The target is a peptidase C39-like domain-containing protein.

Target sequence: MTGVNMRFEFYNENPAGRNVGDCTVRAISKALGQSWDATYWNLCIEGNLLKDMPSSNAVWGAYLRRQGFERDIVRDDMSVADFATENPHGTYILALSGHVVCVQDSIIYDTWDSGNEIVLYYWMKED

Starting minibinder sequence: SEEEVEAFEKFLSAVIAGESPMVVFSLLVEFLDKAPDEEDKEEAADAAQEYFSTGDYTAAEEFLEKLR

Modelled complex:
Amino acid sequence: MTGVNMRFEFYNENPAGRNVGDCTVRAISKALGQSWDATYWNLCIEGNLLKDMPSSNAVWGAYLRRQGFERDIVRDDMSVADFATENPHGTYILALSGHVVCVQDSIIYDTWDSGNEIVLYYWMKED
Amino acid sequence: SEEEVEAFEKFLSAVIAGESPMVVFSLLVEFLDKAPDEEDKEEAADAAQEYFSTGDYTAAEEFLEKLR
């Protein structure tokens, strides 16, 4: 198992196996323990309510707030891997430049090892 | 309004009947287009999101009773 990154696990529950700019659906589905489809429709509902694209930060953020998540900031230049190390327990949704990723119990769940990407802010749900 | 209530009744009927997600979503949108009150829109959206997440439409039934 030389070279295995214990902080990264490939995760893609898109029913068609596609990677098509669905990172918000992917990350939220993991964080909430709900299907890709349920997450997709819930983001569509939120987007229609706000009259904005379901993938926009305003929309997926509003959906998370409705689910009881709170947003907070991180220090400058904090990587996803740093975040996972410093926050070893719990479920987090991290906003990156042009990407969204779930970190849960120190594991990065993504379609590629995004550990070196810089965190802009994150969402978490209290216990 | 009667139009508002009728639209939500169609949505809830489709939910109970197990209609496809696209049908259910389309009927919710028809309700949202008719509802003038932002708080009603948010409560309806919350109930619909609970249904998609869990299959539970109790919140939708309770919301309909408030509308009537």
């Amino acid at each position: 198992m030389t070279g295995v990154n214990m902080r990264f696990e490939f995760y893609n529950e898109n029913p068609a196996g596609r990677n098509v700019g669905d990172c918000t659906v992917r990350a939220i589905s993991k964080a909430l323990g709900q299907s890709w489809d349920a997450t997709y429709w819930n983001l569509c509902i939120e987007g229609n309510l706000l009259k904005d694209m379901p993938s926009s930060n305003a929309v997926w953020g509003a959906y998370l707030r409705r689910q009881g998540f709170e947003r907070d900031i991180v220090r400058d230049d904090m990587s996803v891997a740093d975040f996972a190390t410093e926050n070893p327990h719990g479920t987090y949704i991290l906003a990156l430049s042009g990407h969204v990723v779930c970190v849960q119990d120190s594991i990065i769940y993504d379609t590629w090892d995004s550990g070196n990407e810089i965190v802009l802010y994150y969402w978490m749900k209290e216990d | 309004s009667e139009e508002e209530v009728e639209a939500f009744e169609k949505f809830l009927s489709a939910v109970i009947a197990g209609e496809s997600p696209m049908v259910v979503f389309s009927l919710l949108v028809e309700f949202l287009d008719k509802a003038p009150d932002e708080e009603d829109k948010e409560e309806a959206a919350d109930a619909a999101q609970e249904y998609f997440s869990t299959g539970d439409y109790t919140a939708a039934e309770e919301f309909l009773e408030k509308l009537r």

All the structures and binding effects described here come from computer prediction, and none from a laboratory test.

Would trading the starting design for the M22A mutant improve our hit? Yes, it is a predicted improvement, and it becomes the reference, the best design so far. Met22, in the binder's second helix, only grazes the target's Trp41, and alanine does the same. The contacts don't explain the gain, though a long, flexible side chain may be a burden where it has so little to hold.

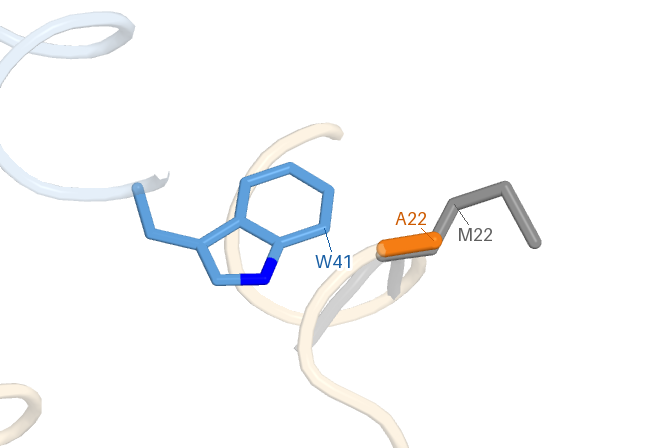
M22A beside the target's Trp41, with the old side chain in gray, the new one in orange and the target in blue. The close-ups each come from a single predicted structure, whose polar contacts are dashed; the text follows the consensus of the predictions, so the two can differ.

Does F52L make the complex less stable? Yes, the modelled association weakens, so the reference stands. Phe52, in the binder's third helix, rests against the target's Trp41 and Ile45. Leucine merely brushes these and the nearby Ala38 and Asn42. Although the binder's Ala22 settles closer to Trp41, the shorter, branched leucine seems unable to cover this hydrophobic surface as the ring does.

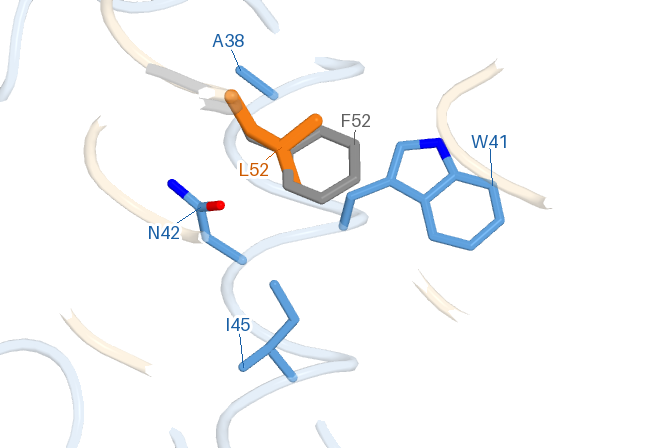
F52L with the target's Ala38, Trp41, Asn42 and Ile45.

Is A22G bad news for binding? It is predicted to be neither good nor bad, so alanine stays. Glycine skims the target's Trp41 just as alanine does, and the loss of a backbone hydrogen bond between the binder's Glu42 and the target's Arg66 carries no evident cost. A small residue appears to be enough at position 22.

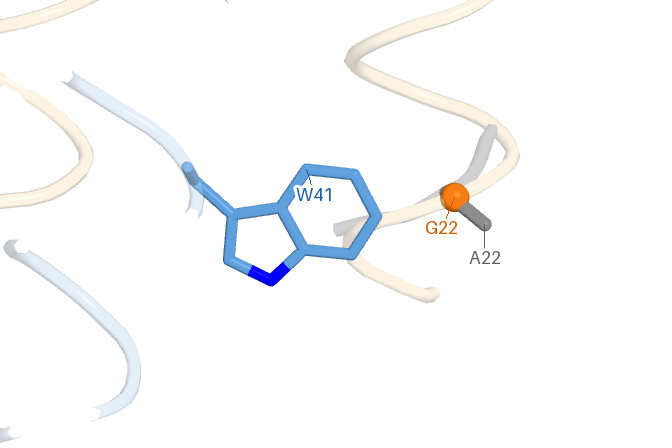
A22G next to the target's Trp41.

Would moving to L32F+E38Q give us a better binder? Yes, the prediction improves, and both swaps join the reference. In the second helix, Leu32 only brushes the target's Asn48 and Leu49, whereas phenylalanine sits firmly against Leu49. In the third, Glu38 has no lasting contact, and glutamine just reaches that same leucine. The binder's Asp46 also comes to rest on the target's Arg66, while Glu42 loses its backbone bond there. Covering a hydrophobic side chain with a ring is a plausible benefit, but the two swaps arrive together and neither can claim the credit.

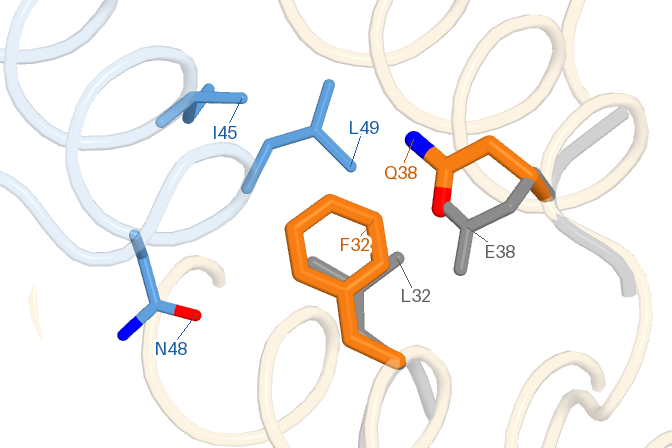
L32F+E38Q with the target's Ile45, Asn48 and Leu49.

Does P21G+F25I loosen the association? Yes, it is computed to be far less stable, and the pair is discarded. Both positions lie in the second helix. Pro21 leans on the target's Trp41, which glycine hardly reaches. Phe25 spans Trp41, Cys44 and Ile45, and isoleucine loses the cysteine. Elsewhere, the binder's Val29 leaves Asn48 and its Asp46 leaves Arg66, though Phe52 picks up Ala38. Shrinking two neighbors probably thins the hydrophobic cover around Trp41, but their shares of the damage are unknown.

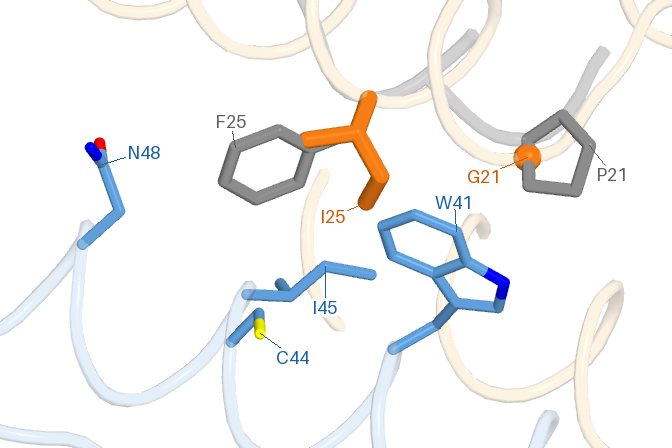
P21G+F25I with the target's Trp41, Cys44, Ile45 and Asn48.

Does F52Y+S53L spell trouble for binding? Yes, the predicted loss is large, and neither swap is kept. Tyrosine preserves Phe52's contacts with the target's Trp41 and Ile45. Next door, the binder's Ser53 hydrogen-bonds to Gln34, in a target loop, and to Asn42, while leucine can only lean on Gln34. The binder's Asp46 also slips off Arg66. Losing the serine's bonds is the likelier cause, although the tyrosine's added hydroxyl cannot be cleared.

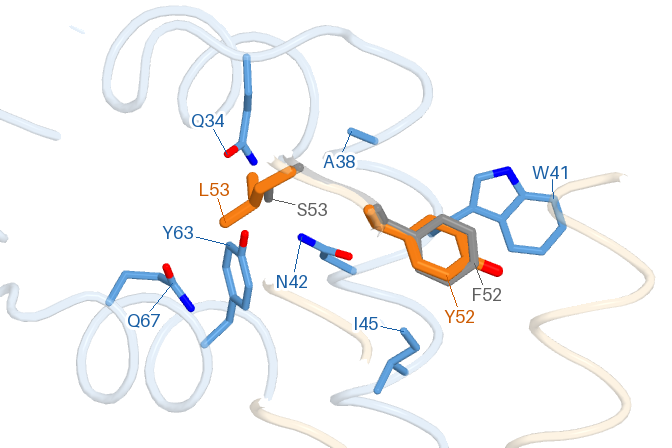
F52Y+S53L with target residues including Gln34, Trp41, Asn42 and Ile45.

Would F11Y+I16L be an upgrade on the reference? No, it is a lateral move in the model, and we leave it aside. Both positions belong to the binder's first helix, and neither keeps in contact with the target before or after these conservative swaps.

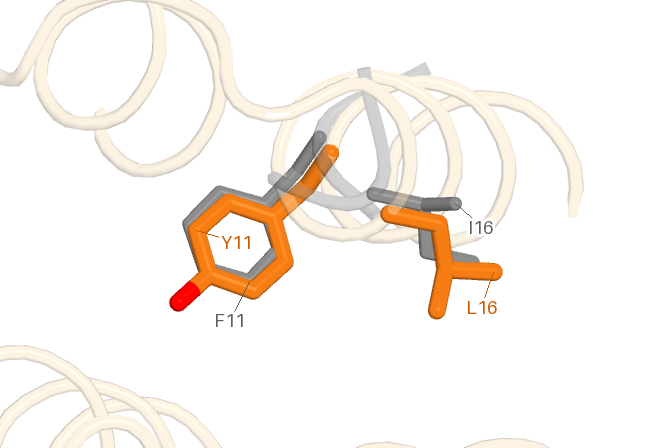
F11Y+I16L, with no target residue close enough to be drawn.

Does E42A+F52L destabilize the complex? Yes, the expected association is much weaker, so the reference holds. The binder's Glu42, in the third helix, lightly touches the target's Leu49 and Arg66, and alanine makes a backbone hydrogen bond to that arginine. Leu52 again trades a close fit on Trp41 and Ile45 for glancing contacts, and the binder's Asp46 loses Arg66. F52L already hurt alone. The steeper fall here could reflect removing a negative charge near the arginine, but the reference has also changed since then.

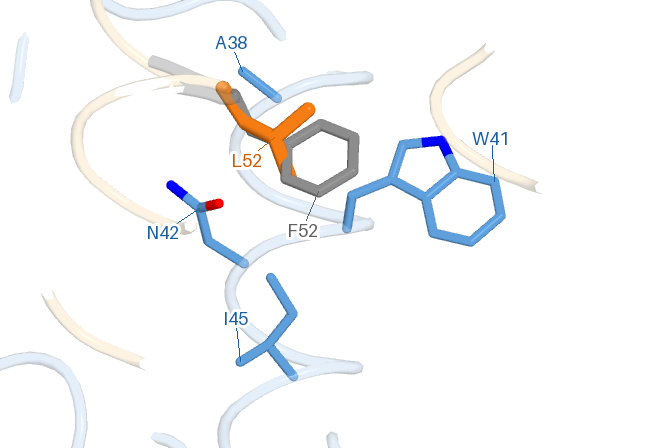
The F52L swap of E42A+F52L, with the target's Ala38, Trp41, Asn42 and Ile45.

Is F32L+Q49N unwelcome news for the binder? Yes, predicted binding worsens, and the mutant is dropped. Back at position 32, leucine still lies against the target's Leu49. The bigger change is in the third helix, where the binder's Gln49 hydrogen-bonds to Asn42, with backbone atoms taking part, and to Glu46, while nestling against Asn42, Ile45 and Tyr63. Asparagine, one carbon shorter, bonds to Asn42 and Arg66 but gives up Ile45, Glu46 and Tyr63. The binder's Lys41 and Asp46 also lose their hold on Leu49 and Arg66, respectively. Glutamine's reach probably matters, though undoing L32F may contribute.

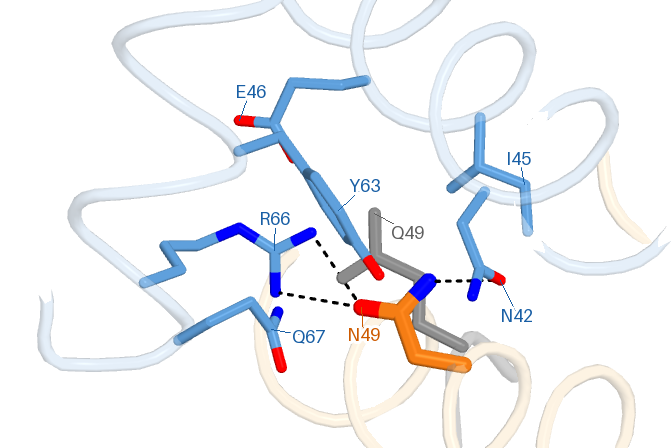
The Q49N swap of F32L+Q49N, with target residues including Asn42, Ile45, Glu46, Tyr63 and Arg66.

Would switching to F52M improve the hit? No, the computed result is about level, and phenylalanine stays. Methionine keeps good contact with the target's Trp41 and Ile45, which leucine did not. This suggests that the site needs a hydrophobic side chain with enough reach, and that an aromatic ring is optional.

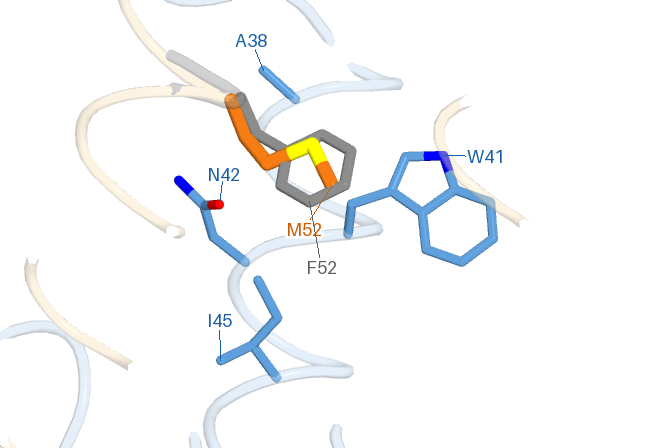
F52M with the target's Ala38, Trp41, Asn42 and Ile45.

Does I16L on its own make the association less stable? No, predicted stability is about the same, and the reference is unchanged. Neither isoleucine nor its isomer engages the target from this spot in the first helix.

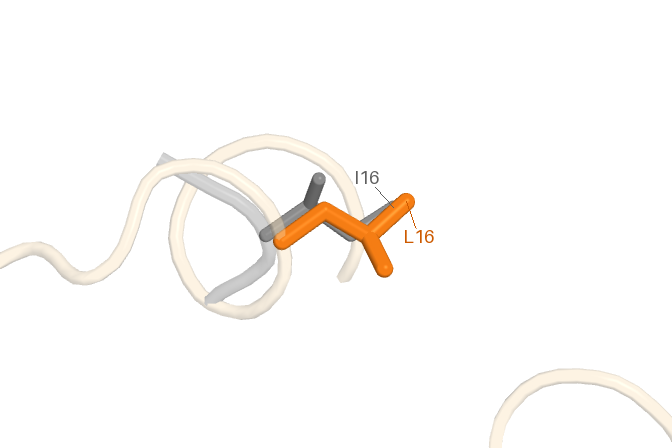
I16L, with no target residue near enough to show.

Is L28M bad for binding? The prediction is neutral, so we keep leucine. Leu28, in the second helix, lies against the target's Ile45. Methionine lets that contact go, while the binder's Phe32 gains one with Asn48. The two changes may cancel, or Leu28 may matter little because other binder residues also cover Ile45.

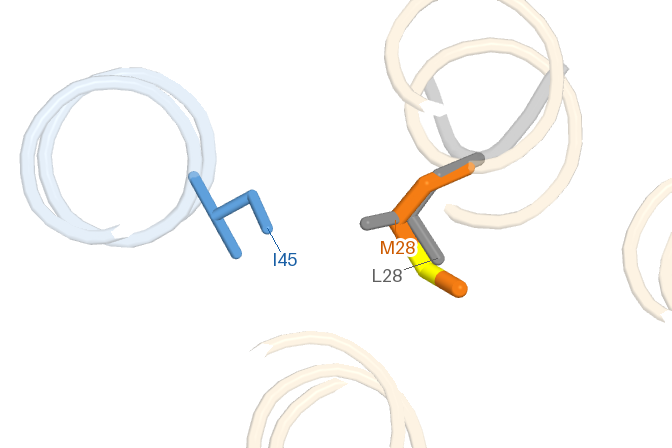
L28M beside the target's Ile45.

Would the K41Y mutant serve us better than the reference? No, it is a major predicted setback and is set aside. The binder's Lys41, in the third helix, lies along the target's Leu49, probably using the hydrocarbon part of its side chain. With tyrosine, the model cannot place the binder on the target with confidence, so there are no reliable new contacts to read. A stiff, bulky ring may not fit where a flexible lysine does.

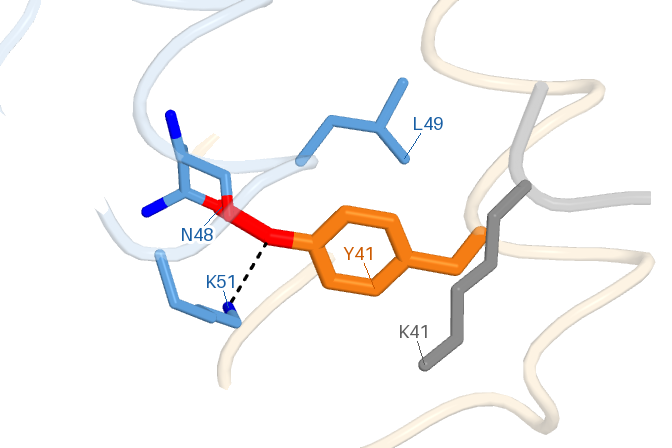
K41Y with the target's Asn48, Leu49 and Lys51.

Does A59K weaken the complex? No, the modelled association becomes more stable, and this mutant is the new reference. Position 59 is in the binder's fourth helix, where neither alanine nor lysine makes lasting contact with the target. The contacts offer no explanation. A positive charge might help this acidic binder hold its own shape, but that is a guess.

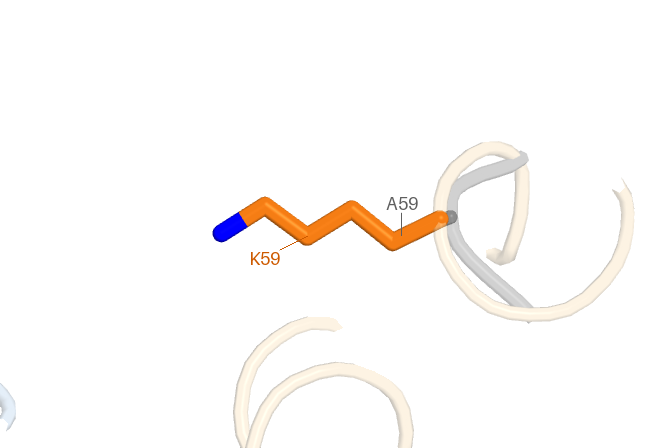
A59K, with no target residue within drawing distance.

Should E4A worry us? The predicted effect is neither helpful nor harmful, and the swap is not adopted. Glu4 sits near the start of the first helix and has no steady partner on the target, and neither does alanine. Making the binder less acidic evidently isn't enough in itself.

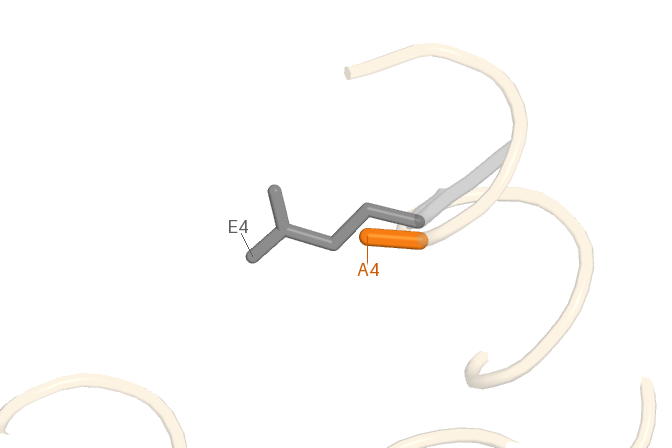
E4A, with no target residue close enough to appear.

Would taking on D46R improve our binder? No, the model sees a setback, so aspartate remains. The binder's Asp46, in the third helix, rests against the target's Arg66. Arginine keeps that contact but brings its own positive charge close to the target's. Repulsion between the two is the natural explanation.

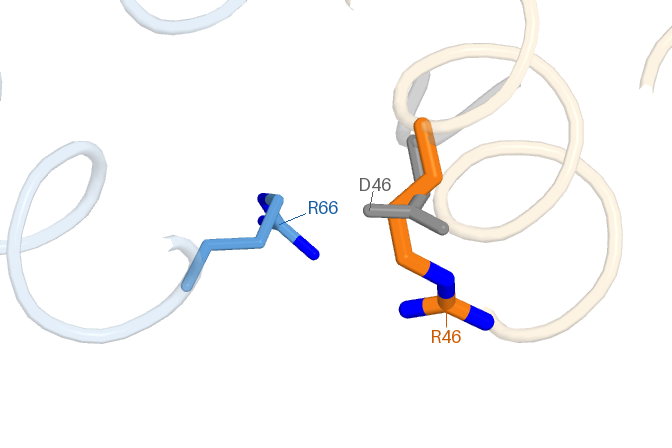
D46R beside the target's Arg66.

Does S26G make the complex any less stable? No, its computed stability hardly changes, and serine stays. Although Ser26 is next to Phe25 in the binder's second helix, it makes no steady contact with the target, and nor does glycine. Glycine often loosens helices, but no penalty shows here.

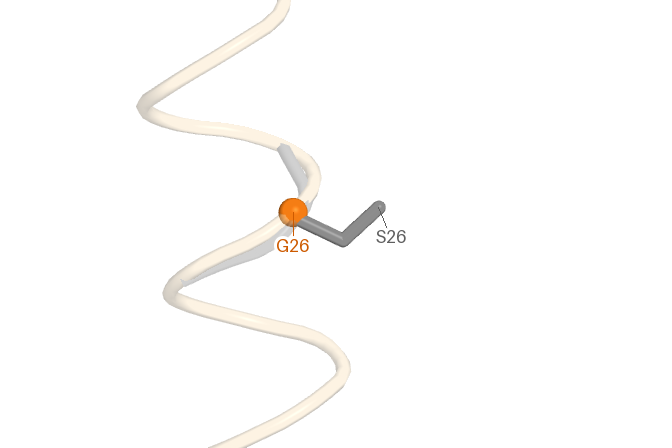
S26G, with no target residue near enough to be drawn.

Is I16L+F52M bad news for the association? It is expected to make little difference, and the reference stands. Leu16 stays clear of the target, while Met52 takes over the phenylalanine's contacts with Trp41 and Ile45. The binder's Ala22 draws closer to Trp41 and its Phe25 reaches Asn48, with no clear benefit. Both swaps were neutral separately and remain so together.

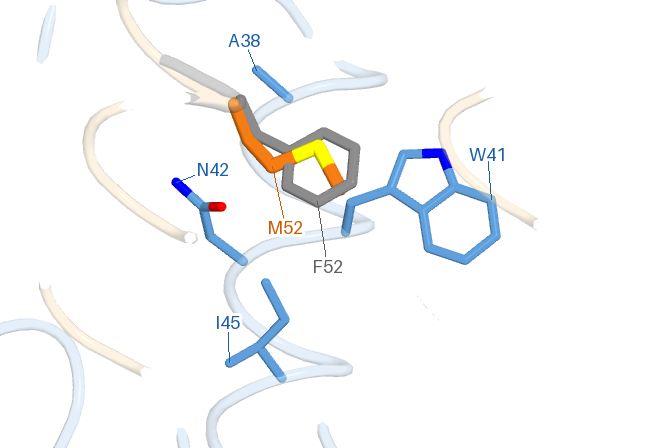
The F52M swap of I16L+F52M, with the target's Ala38, Trp41, Asn42 and Ile45.

Would trading the reference for Q49L+F52L improve the hit? No, it is predicted to be far worse, and we keep the reference. The binder finds no trustworthy position on the target, so its new contacts are unknown. Leucine cannot supply the side-chain hydrogen bonds that Gln49 makes to the target's Asn42 and Glu46, and Leu52 has already fitted poorly against Trp41 and Ile45. Weakening neighboring polar and hydrophobic anchors at once may be more than the interface can bear.

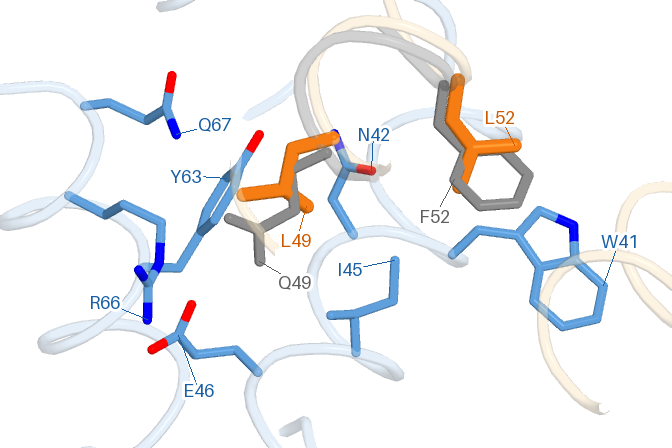
Q49L+F52L with target residues including Trp41, Asn42, Ile45, Glu46 and Tyr63.

The best design overall is M22A+L32F+E38Q+A59K. It has a confidently modelled interface and is predicted to bind far better than the starting design.

Final sequence: SEEEVEAFEKFLSAVIAGESPAVVFSLLVEFFDKAPDQEDKEEAADAAQEYFSTGDYTKAEEFLEKLR

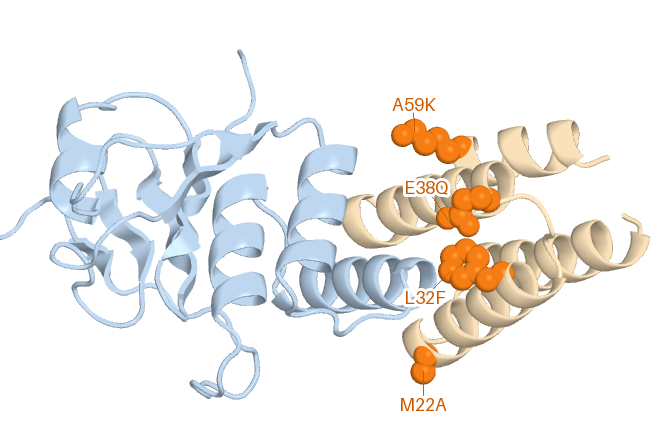
The final complex, with the target in pale blue, the binder in pale orange and the side chains that differ from the start as orange spheres.

So what does this target want? The predictions favor hydrophobic cover for its helical Trp41, Cys44 and Ile45, supplied by the binder's Pro21, Phe25 and a long side chain at 52, either phenylalanine or methionine. Leu28 joins in but appears replaceable, and position 22 does best when small. Further along, the binder's Val29 meets the target's Asn48, while Phe32 and the flexible Lys41 cover its Leu49.

On the polar side, the predictions favor glutamine at binder position 49, to reach the target's Asn42 and Glu46, and serine at 53, to bond with Gln34 and Asn42, though both were only changed alongside other residues. Aspartate at 46 suits the target's Arg66. Gln38, which arrived with Phe32, and Lys59 are worth keeping even though their roles are unclear.

The predictions argue against leucine at binder position 52, tyrosine at 41 and arginine at 46. They also warn against shrinking 21 and 25 together and, more tentatively, against shortening Gln49 or putting a hydrophobic residue at 49 or 53.